Scientist: The target is a histidine kinase from Actinomycetes, possibly just one domain of it: MLTDRGLDAALSALSARCTVPVDVEVDLPARPAAAIEGIAYFTVSELLQNISKHSGARRASVDVWKVEGRLMLQVFDDGRGGADASAGSGLAGLGERLDAVDGILVVESPVGGPTVVTAELPWRG

The starting binder is a nanobody: QVQLVESGGGLVQAGGSLRLSCAASGSNFITYKAGWYRQAPGKQRELVATITLGGTTYYADSVKGRFTISRDNAKNTVYLQMNSLKPEDTAVYYCRHQVLEDGELGIYWGQGTQVTVSS

Where do they meet?

Colleague: On a face of the target built from strands, including Ser61, Asp63, Trp65, Gln74 and Phe76, bordered by loops carrying Arg58, Asp78 and Pro114. The nanobody uses its three CDR loops and part of its framework. Numbering is sequential along each chain, without an antibody scheme. All the structures and outcomes here are computed, and none is measured.

Scientist: What happens with Q98K and L100I, both in the binder's CDR3?

Colleague: That mutant ranks worse than the starting design. Gln98 hydrogen-bonds to the target's Ser61, and Leu100 rests against its Phe76 and Pro114. The edits add a positive charge and move a branch point, but the mutant cannot be placed reliably, so its contacts are unknown.

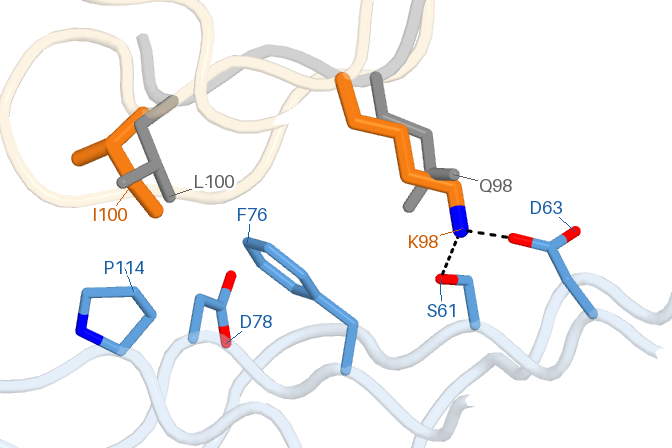
Q98K and L100I near the target's Ser61, Phe76 and Pro114, with old side chains gray, new ones orange and target residues blue. Throughout, dashed lines are the polar contacts of just the one model drawn; only those that persist from model to model count as bonds in the text.

Scientist: And Q98G with L105R?

Colleague: It is a far poorer predicted binder, with no dependable placement. Glycine cannot make Gln98's side-chain hydrogen bond. Leu105, also in CDR3, nestles among the target's Arg59, Ala60, Phe76 and Asp78, where a long, charged arginine may fit badly.

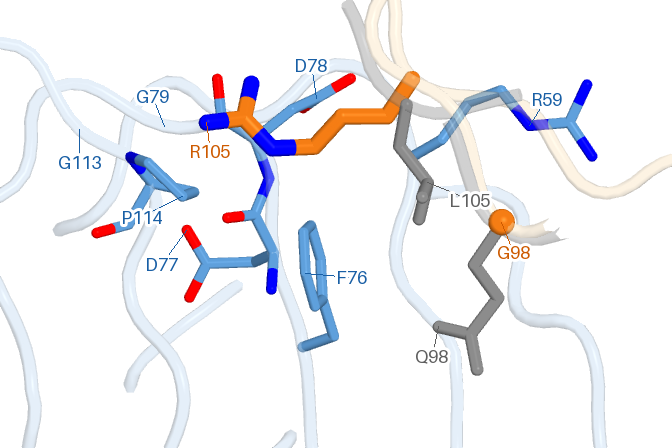
L105R and Q98G, overlaid on the earlier pose, near the target's Arg59, Phe76 and Asp78.

Scientist: What about Y32I in CDR1 and I107N in CDR3?

Colleague: They are predicted to destabilize the complex greatly. Tyr32 lies against the target's Phe76 and Pro114, and Ile107 touches its Asp23. Losing an aromatic ring or a nonpolar contact could each matter, but the mutant's position is too uncertain to say.

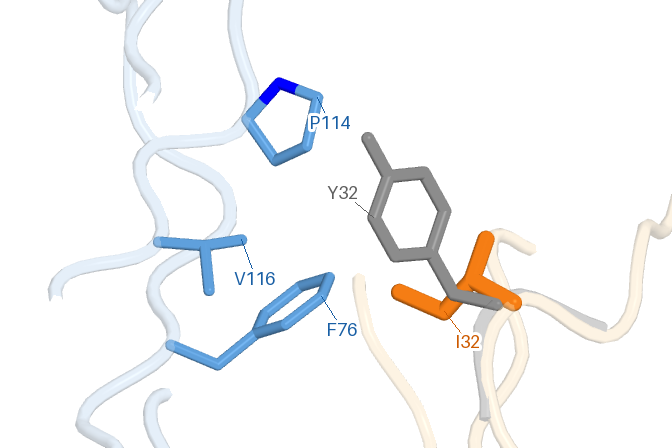
Y32I, overlaid on the earlier pose, beside the target's Phe76 and Pro114.

Scientist: How does T57A in CDR2 fare with L100I?

Colleague: The modelled interaction gets stronger, making this the best design so far. Position 57 has no stable target contact as either residue. Ile100 keeps the contact with the target's Pro114 but not Phe76. The binder's Lys33 also loses its hydrogen bond to the target's Gln74, and its Glu104 approaches the similarly charged Asp78. These contacts don't explain the gain, and neither edit can be credited alone. Both carry forward.

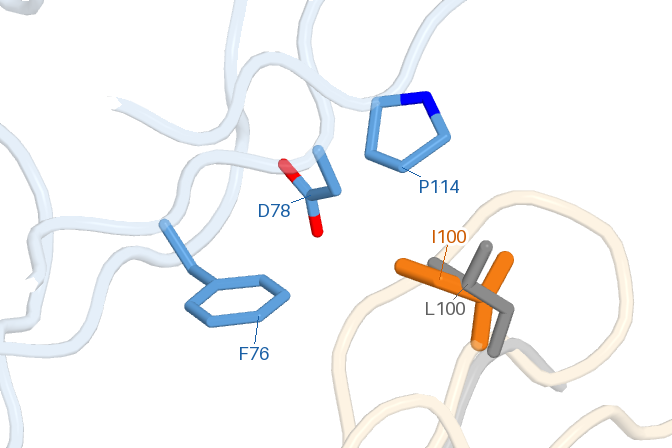
L100I beside the target's Phe76, Asp78 and Pro114.

Scientist: On that design, what do N28D and Q98K do?

Colleague: The mutant ranks far worse and finds no clear binding position. Asn28 in CDR1 has no lasting target contact, while Gln98 now touches the target's Phe76 as well as bonding to Ser61. A lysine there might crowd the binder's Lys33 and Arg96, which already pair with the target's Asp63.

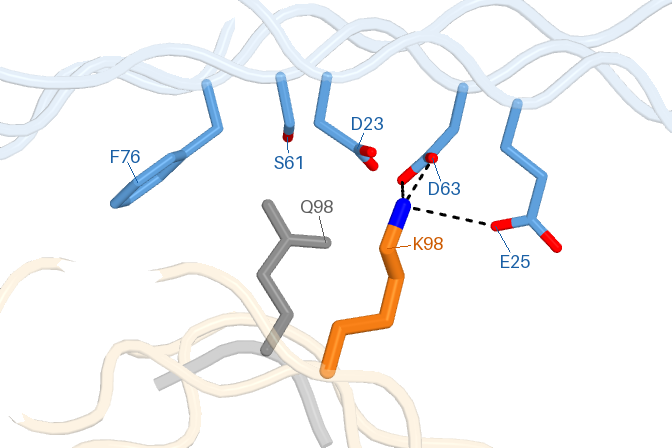
Q98K near the target's Ser61, Asp63 and Phe76.

Scientist: Suppose Q98K comes with K33P in CDR1.

Colleague: Predicted binding is again much weaker, and the placement is unresolved. Proline removes Lys33's salt bridge to the target's Asp63 and constrains the backbone. So simply taking away that neighbouring charge is not enough to accommodate Lys98.

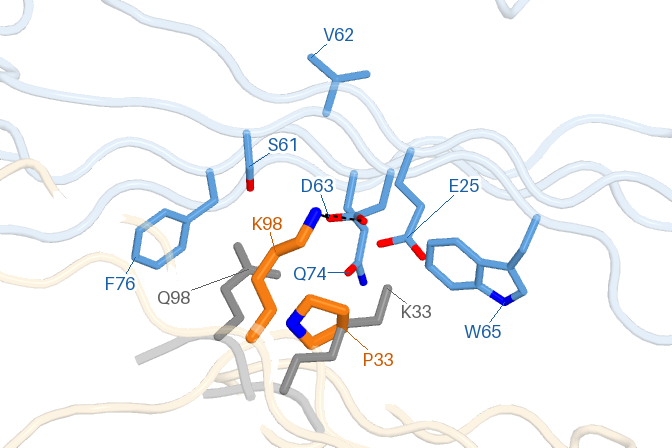
Q98K and K33P near the target's Ser61, Asp63, Trp65 and Gln74.

Scientist: What about K33G with I100L?

Colleague: This pair ranks far below the best design so far, with no trustworthy model of the contact. Leucine restores the starting residue beside the target's Pro114. Glycine gives up the salt bridge to its Asp63 and offers no side chain in exchange, which seems the likelier cost.

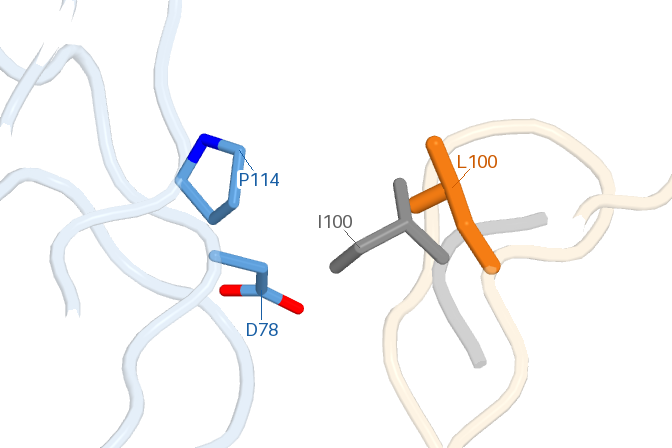
I100L, overlaid on the earlier pose, beside the target's Asp78 and Pro114.

Scientist: And Y32A with Y58L in CDR2?

Colleague: The modelled interaction weakens sharply, and the binder's position becomes uncertain. Tyr58 lies across the target's Trp65, Val67 and Met72, while Tyr32 covers Phe76 and Pro114. Smaller side chains probably leave these nonpolar patches less well covered.

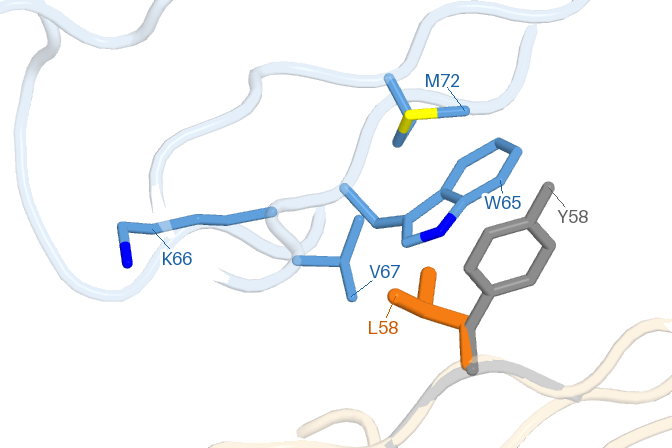
Y58L, overlaid on the earlier pose, near the target's Trp65, Val67 and Met72.

Scientist: How about K33P with G54D?

Colleague: That is a much poorer predicted binder, without a settled orientation. Proline again cannot pair with the target's Asp63. Gly54 in CDR2 makes no regular contact, though aspartate could strain the loop or add unwelcome charge near a largely acidic face.

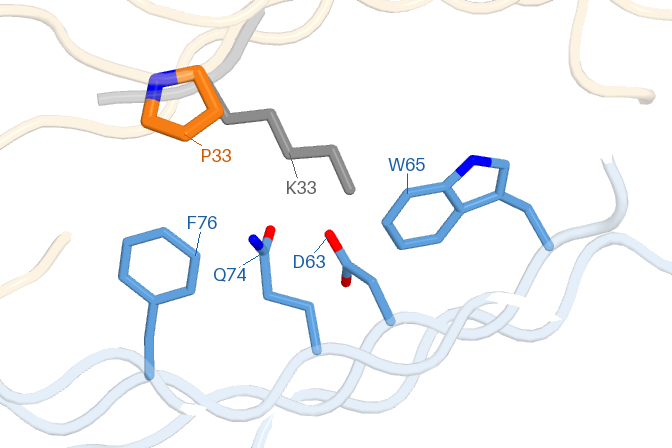
K33P, overlaid on the earlier pose, near the target's Asp63, Trp65 and Gln74.

Scientist: What does K33M do alongside I100L?

Colleague: The mutant ranks far worse. Met33 touches the target's Gln74 in place of the salt bridge to Asp63, and Leu100 reaches Phe76 and Asp78 as well as Pro114. But the binder shifts, so its Tyr58 leaves the target's Val67 and its Trp109 leaves Glu25. The new local contacts apparently don't repay those losses, even with Glu104 no longer close to the target's Asp78.

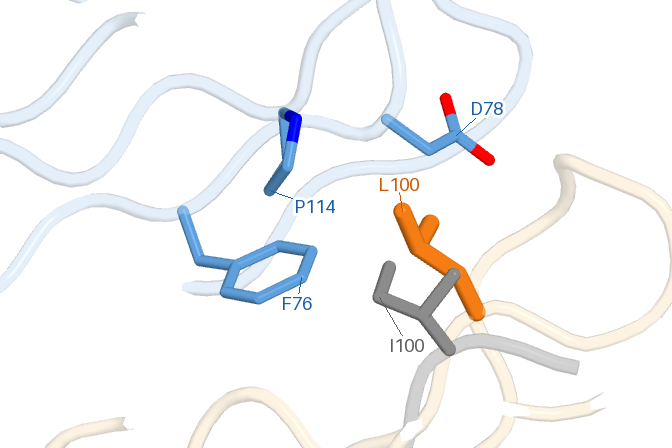
I100L among the target's Phe76, Asp78 and Pro114.

Scientist: And Q98L with I100V?

Colleague: Together they are predicted to destabilize the complex severely, leaving no reliable arrangement. Leucine's side chain cannot hydrogen-bond to the target's Ser61, and valine offers less reach than Ile100 toward its Pro114. Either could contribute.

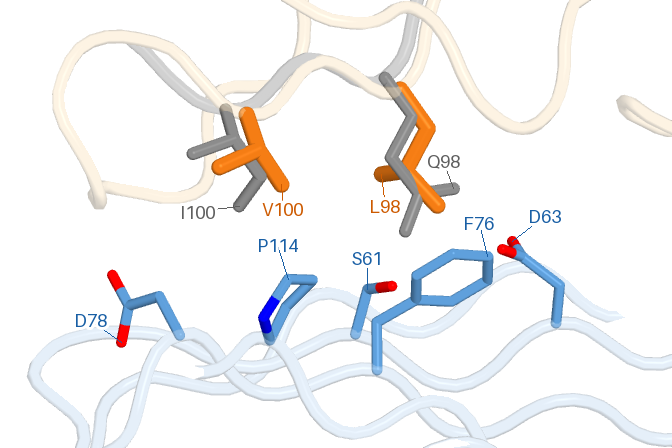
Q98L and I100V near the target's Ser61, Phe76 and Pro114.

Scientist: What comes of K33L with I107V?

Colleague: A far weaker modelled interaction, with the docking in doubt. Leucine drops the charge that pairs with the target's Asp63, and valine trims the side chain touching its Asp23. A nonpolar residue at 33 does not seem sufficient in this setting.

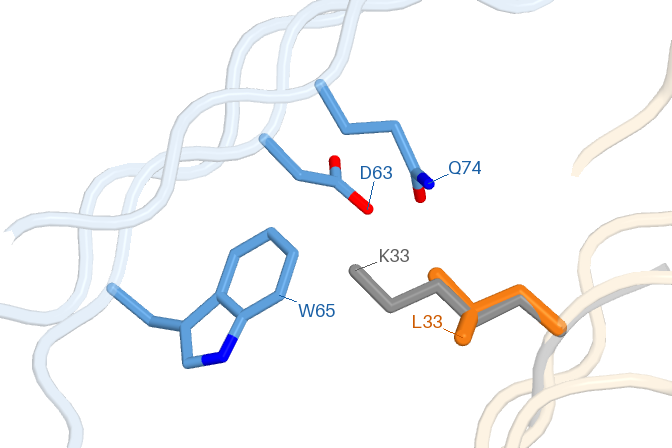
K33L, overlaid on the earlier pose, near the target's Asp63, Trp65 and Gln74.

Scientist: What about Y32E with Y58L?

Colleague: It ranks much worse and cannot be positioned with confidence. Glutamate would put a charge against the target's nonpolar Phe76 and Pro114, while leucine lacks the flat ring that Tyr58 lays on its Trp65.

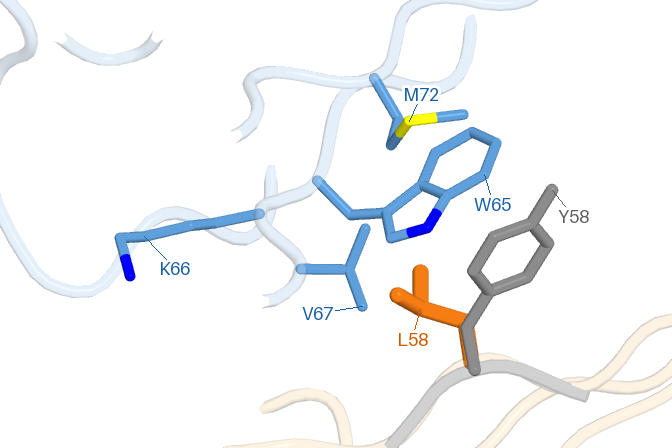
Y58L, overlaid on the earlier pose, beside the target's Trp65, Val67 and Met72.

Scientist: And K33F with Q98K?

Colleague: These are predicted to stabilize the complex, so both carry forward in the new best design so far. Phe33 gives up the salt bridge and sits against the target's Trp65 and Gln74. Lys98 takes over the pairing with Asp63, keeps a hydrogen bond to Ser61 and adds one to Gln74. The binder's Asp61 also gains a hydrogen bond to the backbone of the target's Glu68.

Scientist: How does that square with the earlier Q98K mutants?

Colleague: They have lysine or proline at 33. Plausibly these edits work as a pair, with the charge moving to 98 while a ring fills the space beside the target's Trp65. Neither edit appears alone, so that remains an inference.

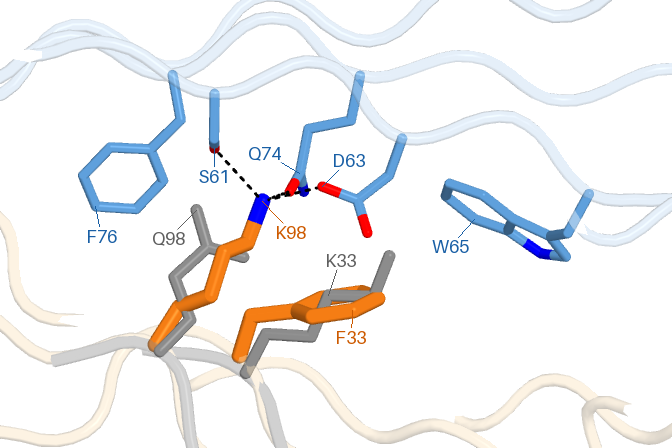
Q98K and K33F among the target's Ser61, Asp63, Trp65 and Gln74.

Scientist: Building on that, what do N28D and T52S in CDR2 do?

Colleague: They give a far poorer predicted binder. Neither position contacts the target consistently, before or after. Elsewhere, the binder's Tyr37 loses touch with the target's Asp27, Arg96 with Glu25, and Leu105 loses a backbone hydrogen bond to Arg59, though the binder's Asp61 gains contact with Glu68. The effect seems indirect, perhaps through loop shape or added negative charge.

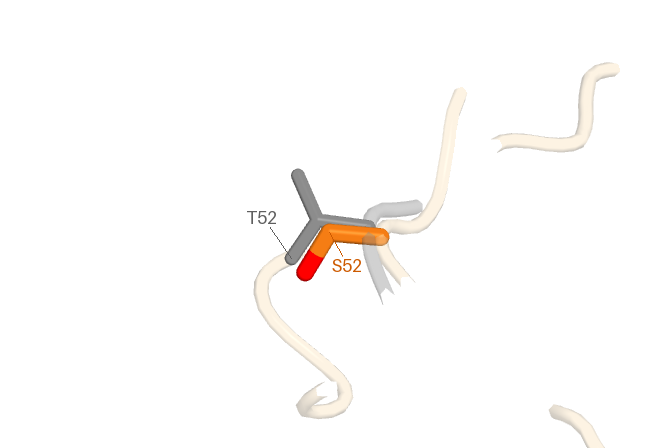
T52S, with no target residue close enough to be drawn.

Scientist: How does Y32M fare with Y58L?

Colleague: The modelled interaction is much weaker, with no credible placement. Methionine is nonpolar but may not match a ring against the target's Phe76 and Pro114. However, Y58L again changes the contact with its Trp65, so the two costs cannot be separated.

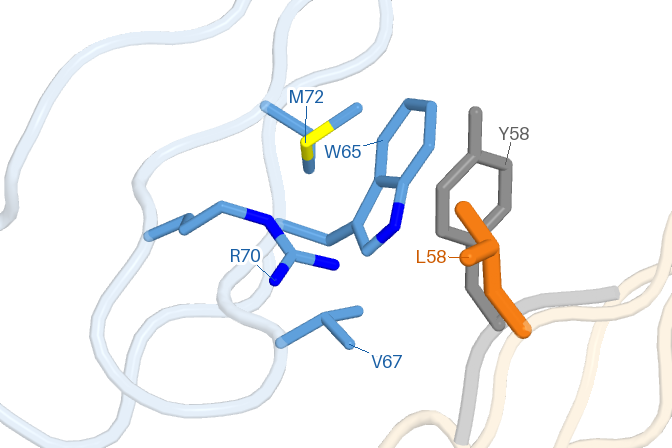
Y58L near the target's Trp65, Val67 and Met72.

Scientist: What about Y32I with L105A?

Colleague: That mutant ranks far lower, and its binding position is unclear. Besides the ring lost at 32, alanine removes most of the side chain lodged among the target's Arg59, Ala60, Phe76 and Asp78. Leu105's backbone hydrogen bonds to Arg59 and Asp78 could in principle survive, but may depend on that anchoring.

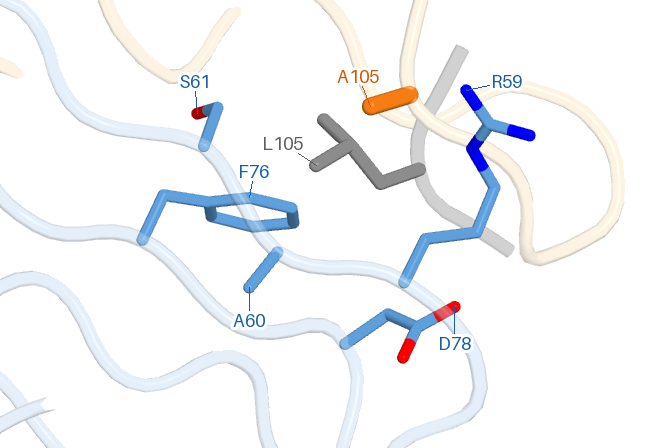
L105A among the target's Arg59, Ala60, Phe76 and Asp78.

Scientist: And Y32F with K98F?

Colleague: They are predicted to destabilize the complex heavily, and no firm orientation emerges. Phe32 keeps a ring for the target's Phe76 and Pro114. Phe98 cannot make lysine's bonds to Ser61, Asp63 and Gln74, which makes it the likelier cause.

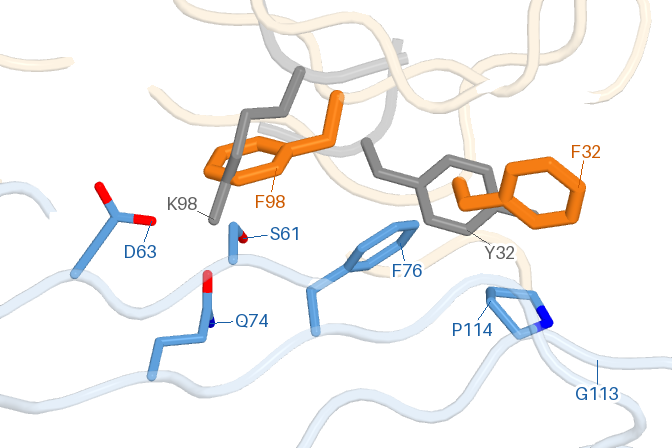
K98F and Y32F near the target's Ser61, Asp63, Gln74, Phe76 and Pro114.

Scientist: Which design comes out best overall?

Colleague: The one carrying K33F, T57A, Q98K and L100I: QVQLVESGGGLVQAGGSLRLSCAASGSNFITYFAGWYRQAPGKQRELVATITLGGTAYYADSVKGRFTISRDNAKNTVYLQMNSLKPEDTAVYYCRHKVIEDGELGIYWGQGTQVTVSS

It ranks far better than the start, although its predicted interface is only moderately confident.

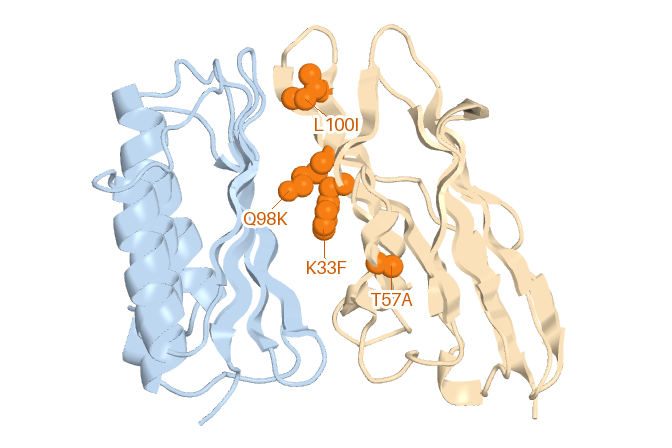
The whole final complex, with the target pale blue, the binder pale orange and side chains that differ from the start as orange spheres.

Scientist: So what does this target want from a binder?

Colleague: The predictions favor a polar, positive centre with nonpolar contacts around it. The binder's Lys98 and Arg96 pair with the target's Asp63, and Phe33 accompanies Lys98, sitting against Trp65. Tyrosines at 32 and 58 cover the target's Phe76 and Pro114 on one side and Trp65, Val67 and Met72 on the other. Ile100 and Leu105 supply nonpolar bulk around its Phe76. At the rim, the binder's Arg45, Asp61, Lys64 and Glu104 form salt bridges in the model, though no edit tests them.

The predictions disfavor leaving both 33 and 98 without a positive charge, putting lysine at both, using glycine or a nonpolar residue at 98, replacing the tyrosine rings, and shrinking or charging Leu105. Even edits away from the contact surface can carry a predicted cost. Because every mutant combines two edits, these preferences are firmer for combinations than for single residues.